# Side-chain changes in a minibinder against ribosomal protein bS16

The binder covers a surface of small ribosomal subunit protein bS16, from Candidatus Roizmanbacteria, made mainly of helices and a connecting loop. Hydrophobic side chains lie there among glutamates and many lysines.

Target sequence: MATTLRLFKIGKKGYHTFKIVAVDRRYKADGDYIEALGAYNPNVDPVAFELKKERFEYWTNKGAIISEGLGKLLKNKDIKKKL

Starting binder, 94 residues: QNLPFTIMATLIAFSETPEEAAESVYEFLENYGEKEGNPNVKAEALEEYKEAYQTDEVYERAKRIYGKNFTKSKEQVRYMLKVLIEKLEEKLAQ

Modelled complex:
């Protein structure tokens, strides 16, 4: 079973927010996901970021892959401070 | 296994230089330790990272987590972790 943790874009052109989700890589990207792990809103100052740490650890310990986009978000200085 | 280790592996995976990675991990550990009320977080991390260095655990964990988006060699990761360990030793000696 191949699970990926990734950002799921929500909203309209010019105003996007994101869910952080666990998805099965074999399922098509049609809005289905296994679990919501958090949220990220870059449109507010300070940015809004939430992560369910225990669920994130659960999935990474099961061998889930982290998408490049989510990995780079986690590297972000302002996001790291919210962890 | 834990969030701080995963963040360290992420920073090593996506930083361009060993020095950037080391500074980023140090800043993260300071903030994390303050939020958790743990003045020993850097010392605990140092011991954990020394153990991980001996087994290439960071390379193996980053490769598993990031898959094809992970492009650093085992040798690059070892060197980056060594630089991080040295920075922590220096800061803790102050």
């Amino acid at each position: 079973m191949a699970t990926t943790l990734r950002l799921f874009k929500i909203g309209k052109k010019g105003y996007h927010t994101f869910k952080i989700v666990a998805v099965d890589r074999r399922y098509k990207a049609d809005g289905d996901y296994i679990e919501a792990l958090g949220a990220y809103n870059p449109n507010v100052d300070p940015v809004a970021f939430e992560l369910k740490k225990e669920r994130f650890e659960y999935w990474t310990n099961k061998g889930a892959i982290i998408s490049e986009g989510l990995g780079k978000l986690l590297k972000n200085k302002d996001i790291k401070k919210k962890l | 296994q834990n969030l701080p280790f995963t963040i360290m592996a992420t920073l090593i995976a996506f930083s361009e230089t060993p020095e950037e990675a080391a500074e980023s991990v140090y800043e993260f550990l300071e903030n994390y330790g303050e939020k958790e009320g743990n003045p020993n977080v850097k010392a605990e991390a140092l011991e954990e990272y020394k153990e991980a260095y001996q087994t290439d655990e960071v390379y193996e964990r980053a490769k598993r987590i990031y898959g094809k988006n992970f492009t650093k060699s085992k040798e690059q990761v070892r060197y980056m972790l060594k630089v991080l360990i040295e920075k922590l030793e220096e800061k803790l000696a102050q």

Helix 1 of the binder runs along this surface, helix 2 meets the target's C-terminal region, and helix 4 borders the loop. All structures and binding effects described here are computed predictions that only experiments could confirm.

Each design is made from the best one so far, called the baseline, and compared with it. Residues belong to the binder unless marked as the target's.

## Design 1: L11Y

L11, in helix 1, rests against target K75 and K80. Tyrosine here is expected to make little difference, so the baseline stays. Y11 keeps both contacts and hydrogen-bonds to the backbone of target L74, while E27 pairs with target K80. Contacts lost at F14 and N31 may offset these gains.

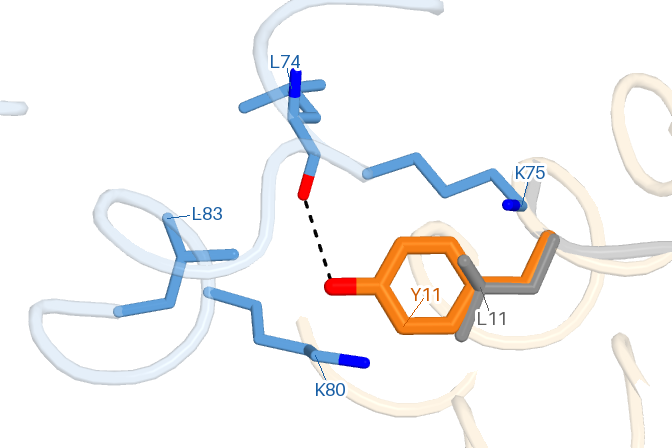
L11Y, with the old side chain in gray, the new one in orange, and target L74, K75, K80 and L83 in blue. These views use one predicted model apiece and draw its polar contacts as dashes; the description keeps to bonds found in a majority of the models.

## Design 2: E20R and S24F

In helix 2, E20 forms a salt bridge with target K75, and S24 grazes target K80. Together the changes are expected to hurt greatly, and both are dropped. No reliable binding arrangement emerges. Arginine may repel the lysine and phenylalanine may crowd the interface, but their effects cannot be separated.

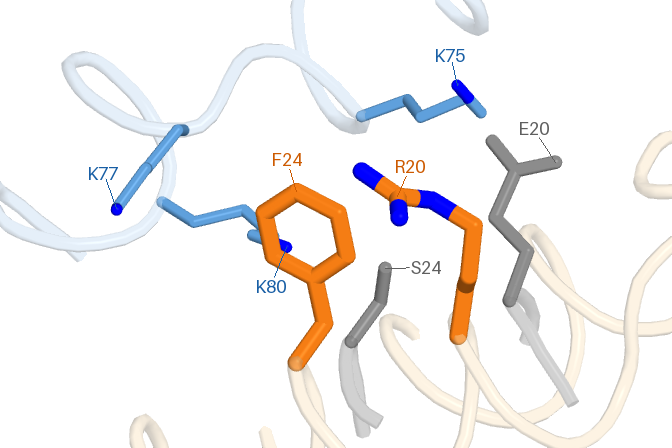
E20R and S24F laid onto the baseline's pose, near target K75, K77 and K80.

## Design 3: N69D

The loop residue N69 lies against target E68. Aspartate is expected to help, and N69D enters the baseline. D69 keeps the contact but brings two negative charges close together, which is normally unfavorable, so the contacts do not explain the gain.

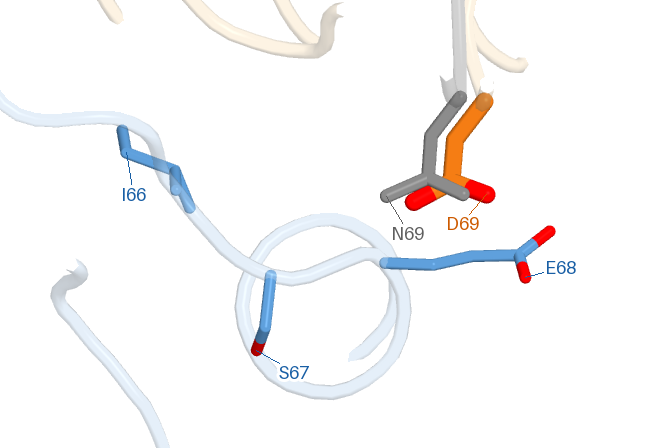
N69D beside target I66, S67 and E68.

## Design 4: S24T and I65L

S24 only just reaches target K80, while I65, in helix 4, touches target I66 and shares a backbone hydrogen bond with it. The pair is expected to hurt and is not kept. T24 meets the lysine more fully and L65 adds target T60, but F14 loses target E68 and K72, possibly because helix 1 shifts.

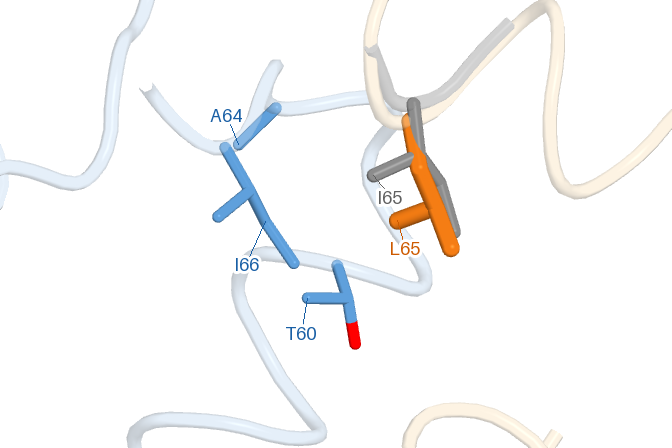
I65L with target T60, A64 and I66.

## Design 5: S24K

S24, at the edge of target K80, now changes alone. Lysine is expected to hurt badly, so serine stays. The binder can no longer be placed with confidence, plausibly because a long, positive side chain is unwelcome among the target's lysines.

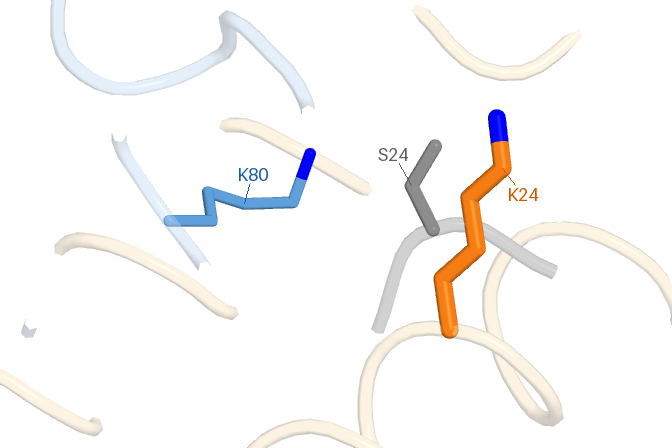
S24K next to target K80.

## Design 6: F28W

F28, in helix 2, sits against target K80 and L83. Enlarging it to tryptophan is expected to hurt severely, and the change is discarded. W28 hydrogen-bonds to the backbone of target K80, but both it and Y32 lose target L83. The polar bond seems a poor trade for that hydrophobic contact.

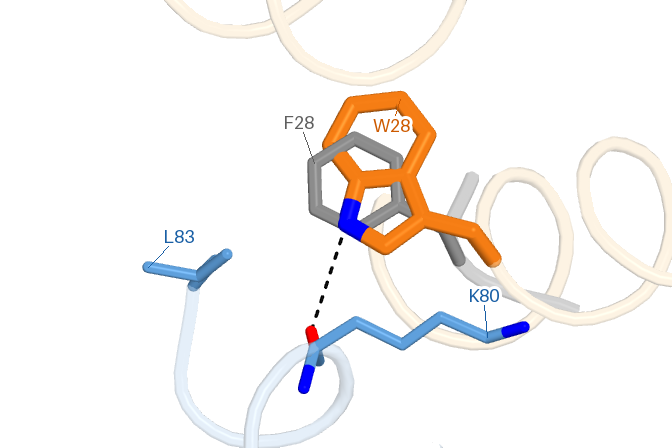
F28W with target K80 and L83.

## Design 7: E36A

E36, in helix 2, makes marginal contact with target K53. Alanine is expected neither to help nor to hurt, leaving the baseline as it is. A36 has no lasting contact with the target, which suggests that the glutamate contributes little.

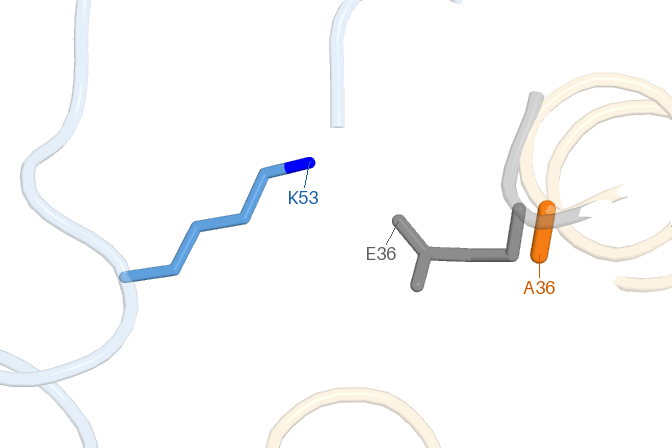
E36A near target K53.

## Design 8: T10S and F28I

T10, in helix 1, covers target G71, and F28 contacts target K80 and L83. Shrinking both is expected to hurt greatly, and neither change is retained. The predicted complex is too uncertain to assign contacts. Lost nonpolar surface at either position could be responsible.

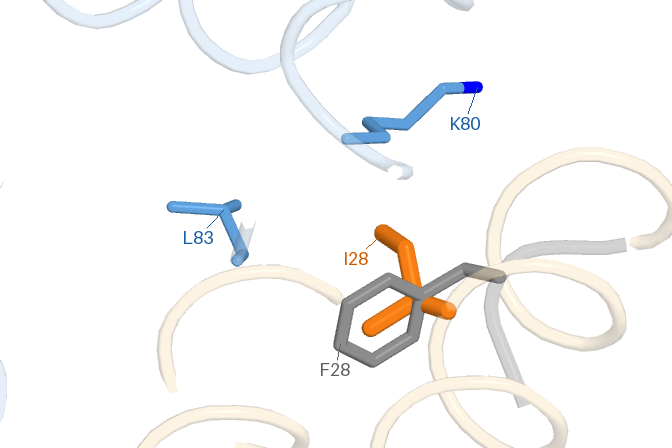
F28I alongside target K80 and L83.

## Design 9: Y66E

Y66, in helix 4, leans on target I66 and G71. Glutamate is expected to be roughly neutral and is not adopted. E66 only brushes target I65 and I66. Helix 1 gains contacts with target F56, T60 and I66 while losing others, a rearrangement that may compensate for the missing ring.

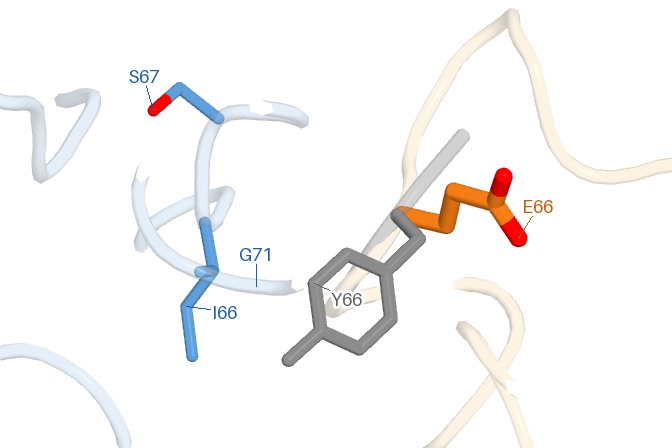
Y66E with target I66, S67 and G71.

## Design 10: L11Y and S15A

L11 touches target K75 and K80, and the loop residue S15 skims target K75. This combination is expected to hurt considerably and is set aside. Y11 again bonds to the backbone of target L74. Target K80 gains S24 and E27 as partners but loses F28. Because L11Y alone is neutral in design 1, S15A or its pairing with tyrosine is the likelier cause, although A15 still skims the same lysine.

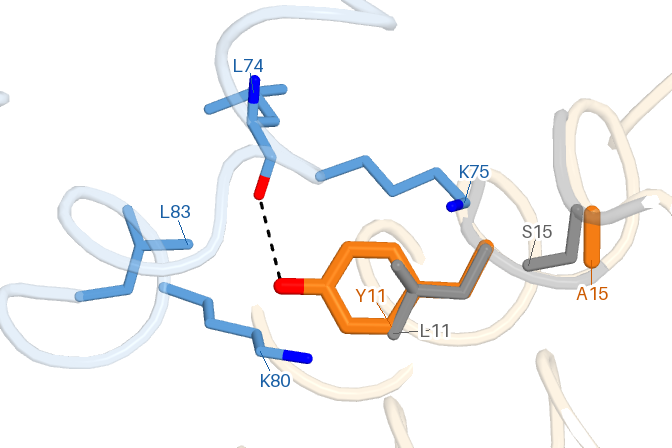
L11Y and S15A with target L74, K75, K80 and L83.

## Design 11: T6I and V58A

T6, in helix 1, contacts target F56, whereas V58, in helix 4, has no steady partner on the target. The two changes are expected to help, and both join N69D in the baseline. I6 spans target F56, E57 and T60, and I65 also reaches target T60. Isoleucine probably suits this aromatic neighborhood better than polar threonine. A58 stays off the target, but an indirect contribution remains possible.

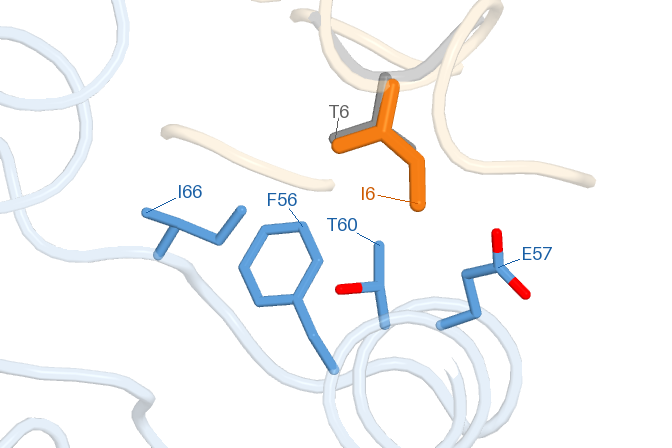
T6I among target F56, E57, T60 and I66.

## Design 12: E51K

E51, in helix 3, makes no persistent contact with the target. Reversing its charge is expected to have little effect, and the baseline stands. K51 likewise finds no partner, which probably accounts for the tolerance, although I7 loses target L74.

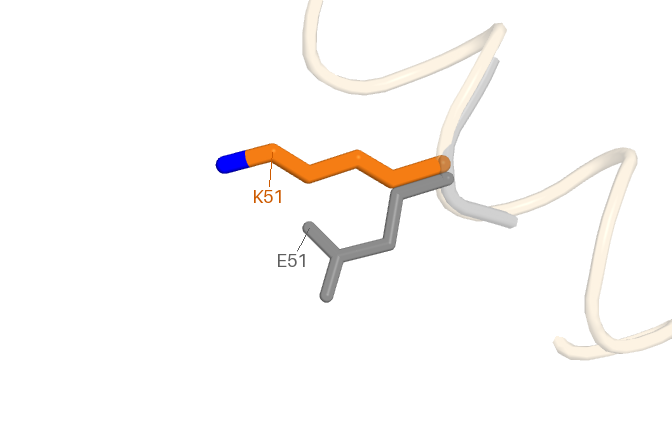
E51K, with no target residue close enough to be drawn.

## Design 13: E20Y and Y32M

E20 pairs with target K75, and Y32, further along helix 2, touches target L83. Replacing both is expected to hurt greatly, so neither change goes forward. No dependable pose is found. Tyrosine cannot form the salt bridge and methionine lacks the aromatic ring, and either loss could matter.

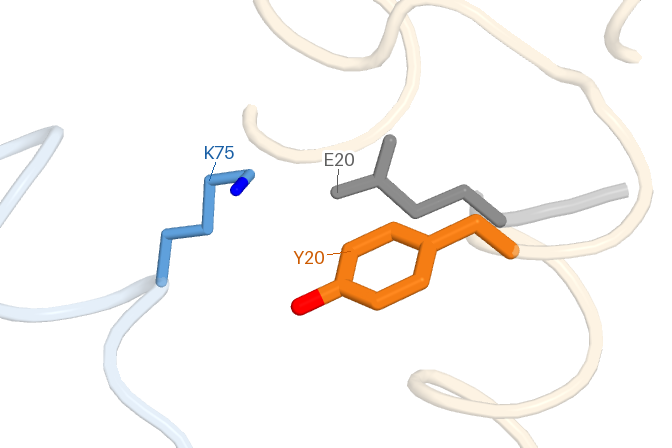
E20Y laid onto the baseline's pose, beside target K75.

## Design 14: I6L and K35L

I6 lies across target F56, E57 and T60, while K35, in helix 2, meets target L83. Leucine at both sites is expected to hurt severely and is rejected. The binder's position becomes uncertain. Altered branching at position 6 may spoil the fit, or K35 may be needed for its charge near the target's C-terminus.

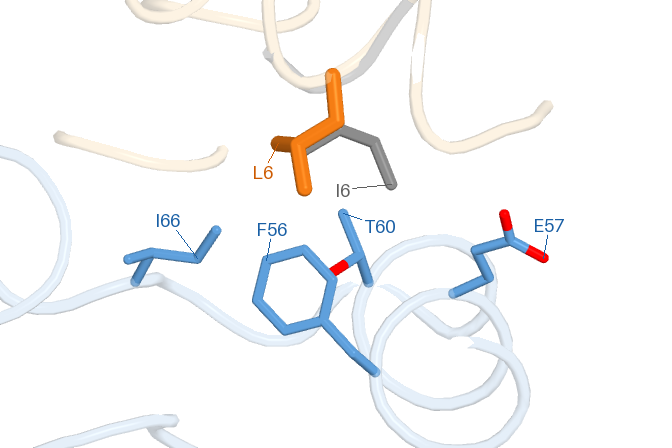
I6L superposed on the baseline's pose, with target F56, E57, T60 and I66.

## Design 15: E20Q and Y32T

These changes again affect the salt bridge from E20 to target K75 and the contact of Y32 with target L83. They are expected to hurt badly, and the baseline is unchanged. Neither Q20 nor T32 holds on to the target. New backbone hydrogen bonds involving F14 and K35 apparently fail to replace the charge pair and the ring.

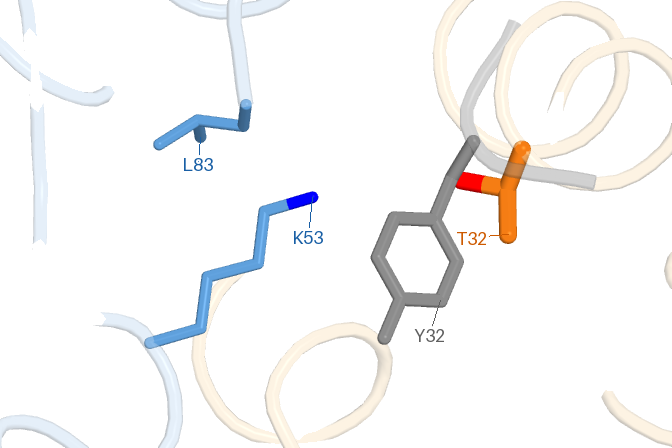
Y32T near target K53 and L83.

## Design 16: F14Q

F14, in helix 1, lies over target E68, G71, K72 and K75. Glutamine is expected to hurt greatly, so phenylalanine remains. Q14 keeps target G71 and K72 and makes a backbone hydrogen bond with target K75, but I7, T10 and L11 all lose contacts. The ring probably seats helix 1 by filling the space above the target's glycine.

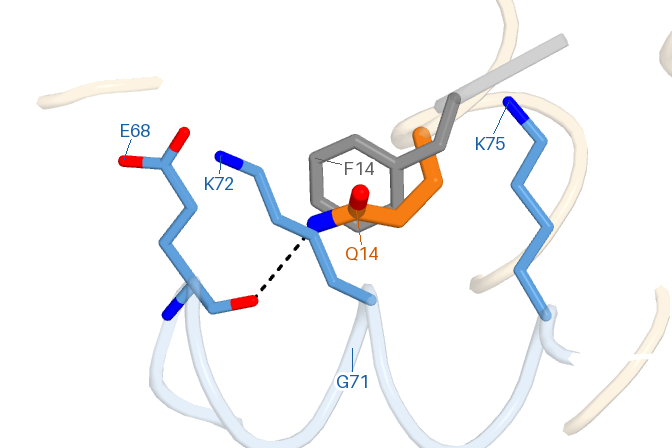
F14Q with target E68, G71, K72 and K75.

## Design 17: K42I and I65L

K42, in helix 3, has no stable target contact, while I65 touches target T60 and I66. The pair is expected to make little difference and is not carried forward. I42 stays off the target, and L65 preserves both contacts and the backbone hydrogen bond. This tolerance points to S24T as the problem in design 4, though the baselines differ.

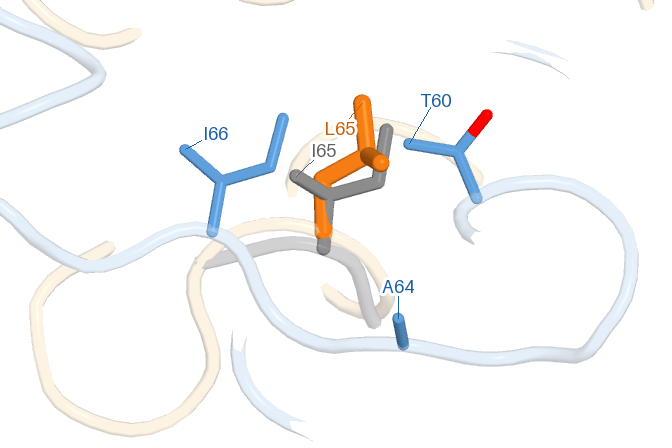
I65L beside target T60, A64 and I66.

## Design 18: F28V and D69I

F28 rests on target K80 and L83, and D69 adjoins target E68. Changing both is expected to hurt severely, and the design is dropped. No trustworthy arrangement is predicted. Valine may be too short to reach target L83, but the design also removes the aspartate favored in design 3.

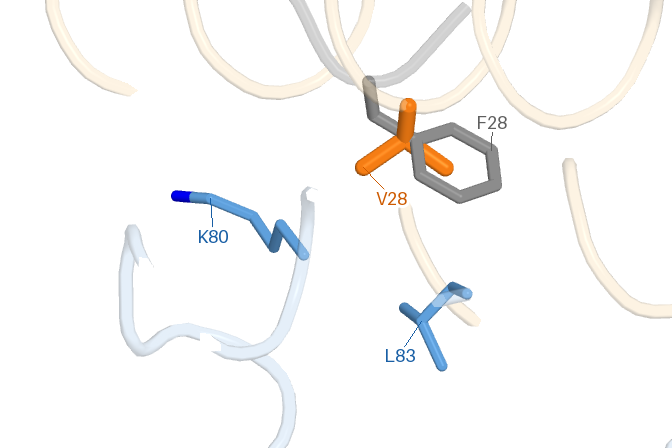
F28V with target K80 and L83.

## Design 19: L3F and L11Y

In helix 1, L3 contacts target K53, F56 and E57, and L11 contacts target K75 and K80. The two aromatic replacements are expected to help, and both are kept. F3 additionally reaches target L51 and L83, Y11 bonds to the backbone of target L74, and E27 pairs with target K80. I7 loses its contacts, and Y32 moves from target L83 to target K53. Fuller hydrophobic packing by F3 is a plausible cause, but L3F is never tested alone.

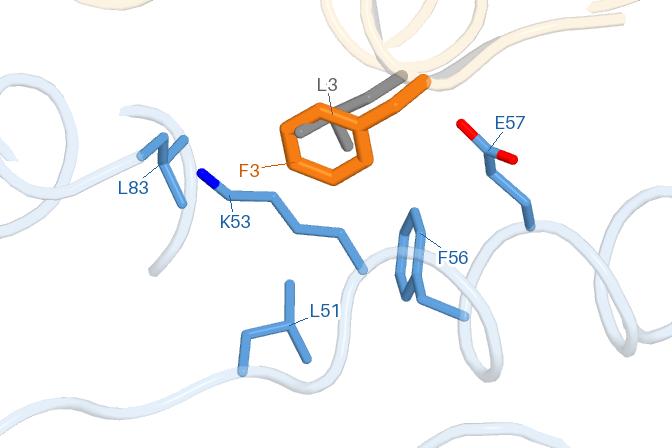
L3F among target L51, K53, F56, E57 and L83.

## Combined changes: L3F, T6I, L11Y, V58A and N69D

Design 19 is the best overall. Its interface is confidently modelled, and its accumulated changes are expected to help greatly relative to the start.

Final binder: QNFPFIIMATYIAFSETPEEAAESVYEFLENYGEKEGNPNVKAEALEEYKEAYQTDEAYERAKRIYGKDFTKSKEQVRYMLKVLIEKLEEKLAQ

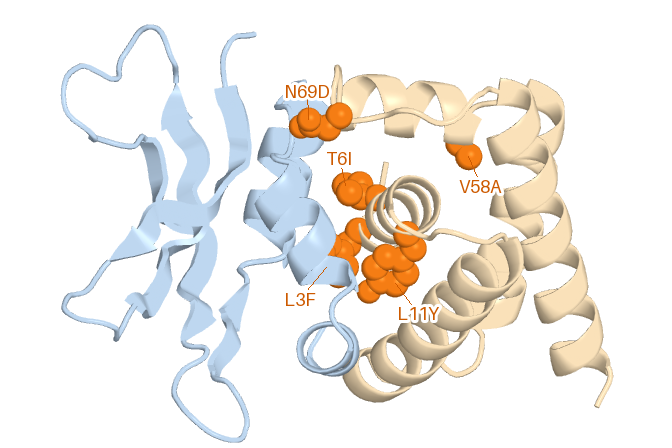
The whole final complex, with the target in pale blue, the binder in pale orange and side chains that differ from the start as orange spheres.

## What the target wants from a binder

The predictions favor a largely hydrophobic face on helix 1. F3 and I6 cover the patch around target F56, T10 and F14 cover target G71, and Y11 lies along target K75 and K80 while bonding to the target's backbone. The case for the F14 ring rests on a single change, whereas the gains with F3, I6 and Y11 come from paired changes.

On helix 2, the favored pattern is acidic side chains facing lysines, with E20 at target K75 and E27 at target K80. Position 24 fares best as a small serine, and position 28 as phenylalanine against target L83. Retaining S15, E20, Y32 and K35 is prudent, although none is changed alone. Along the target's loop, position 65 supplies a backbone hydrogen bond and appears to accept isoleucine or leucine, and aspartate is preferred to asparagine at position 69. Positions 36, 51 and 66 tolerate the replacements tried.

The predictions argue against adding positive charge near target K75 and K80, resizing F28, or making position 14 polar. They also disfavor trading hydrophobic coverage for a new hydrogen bond.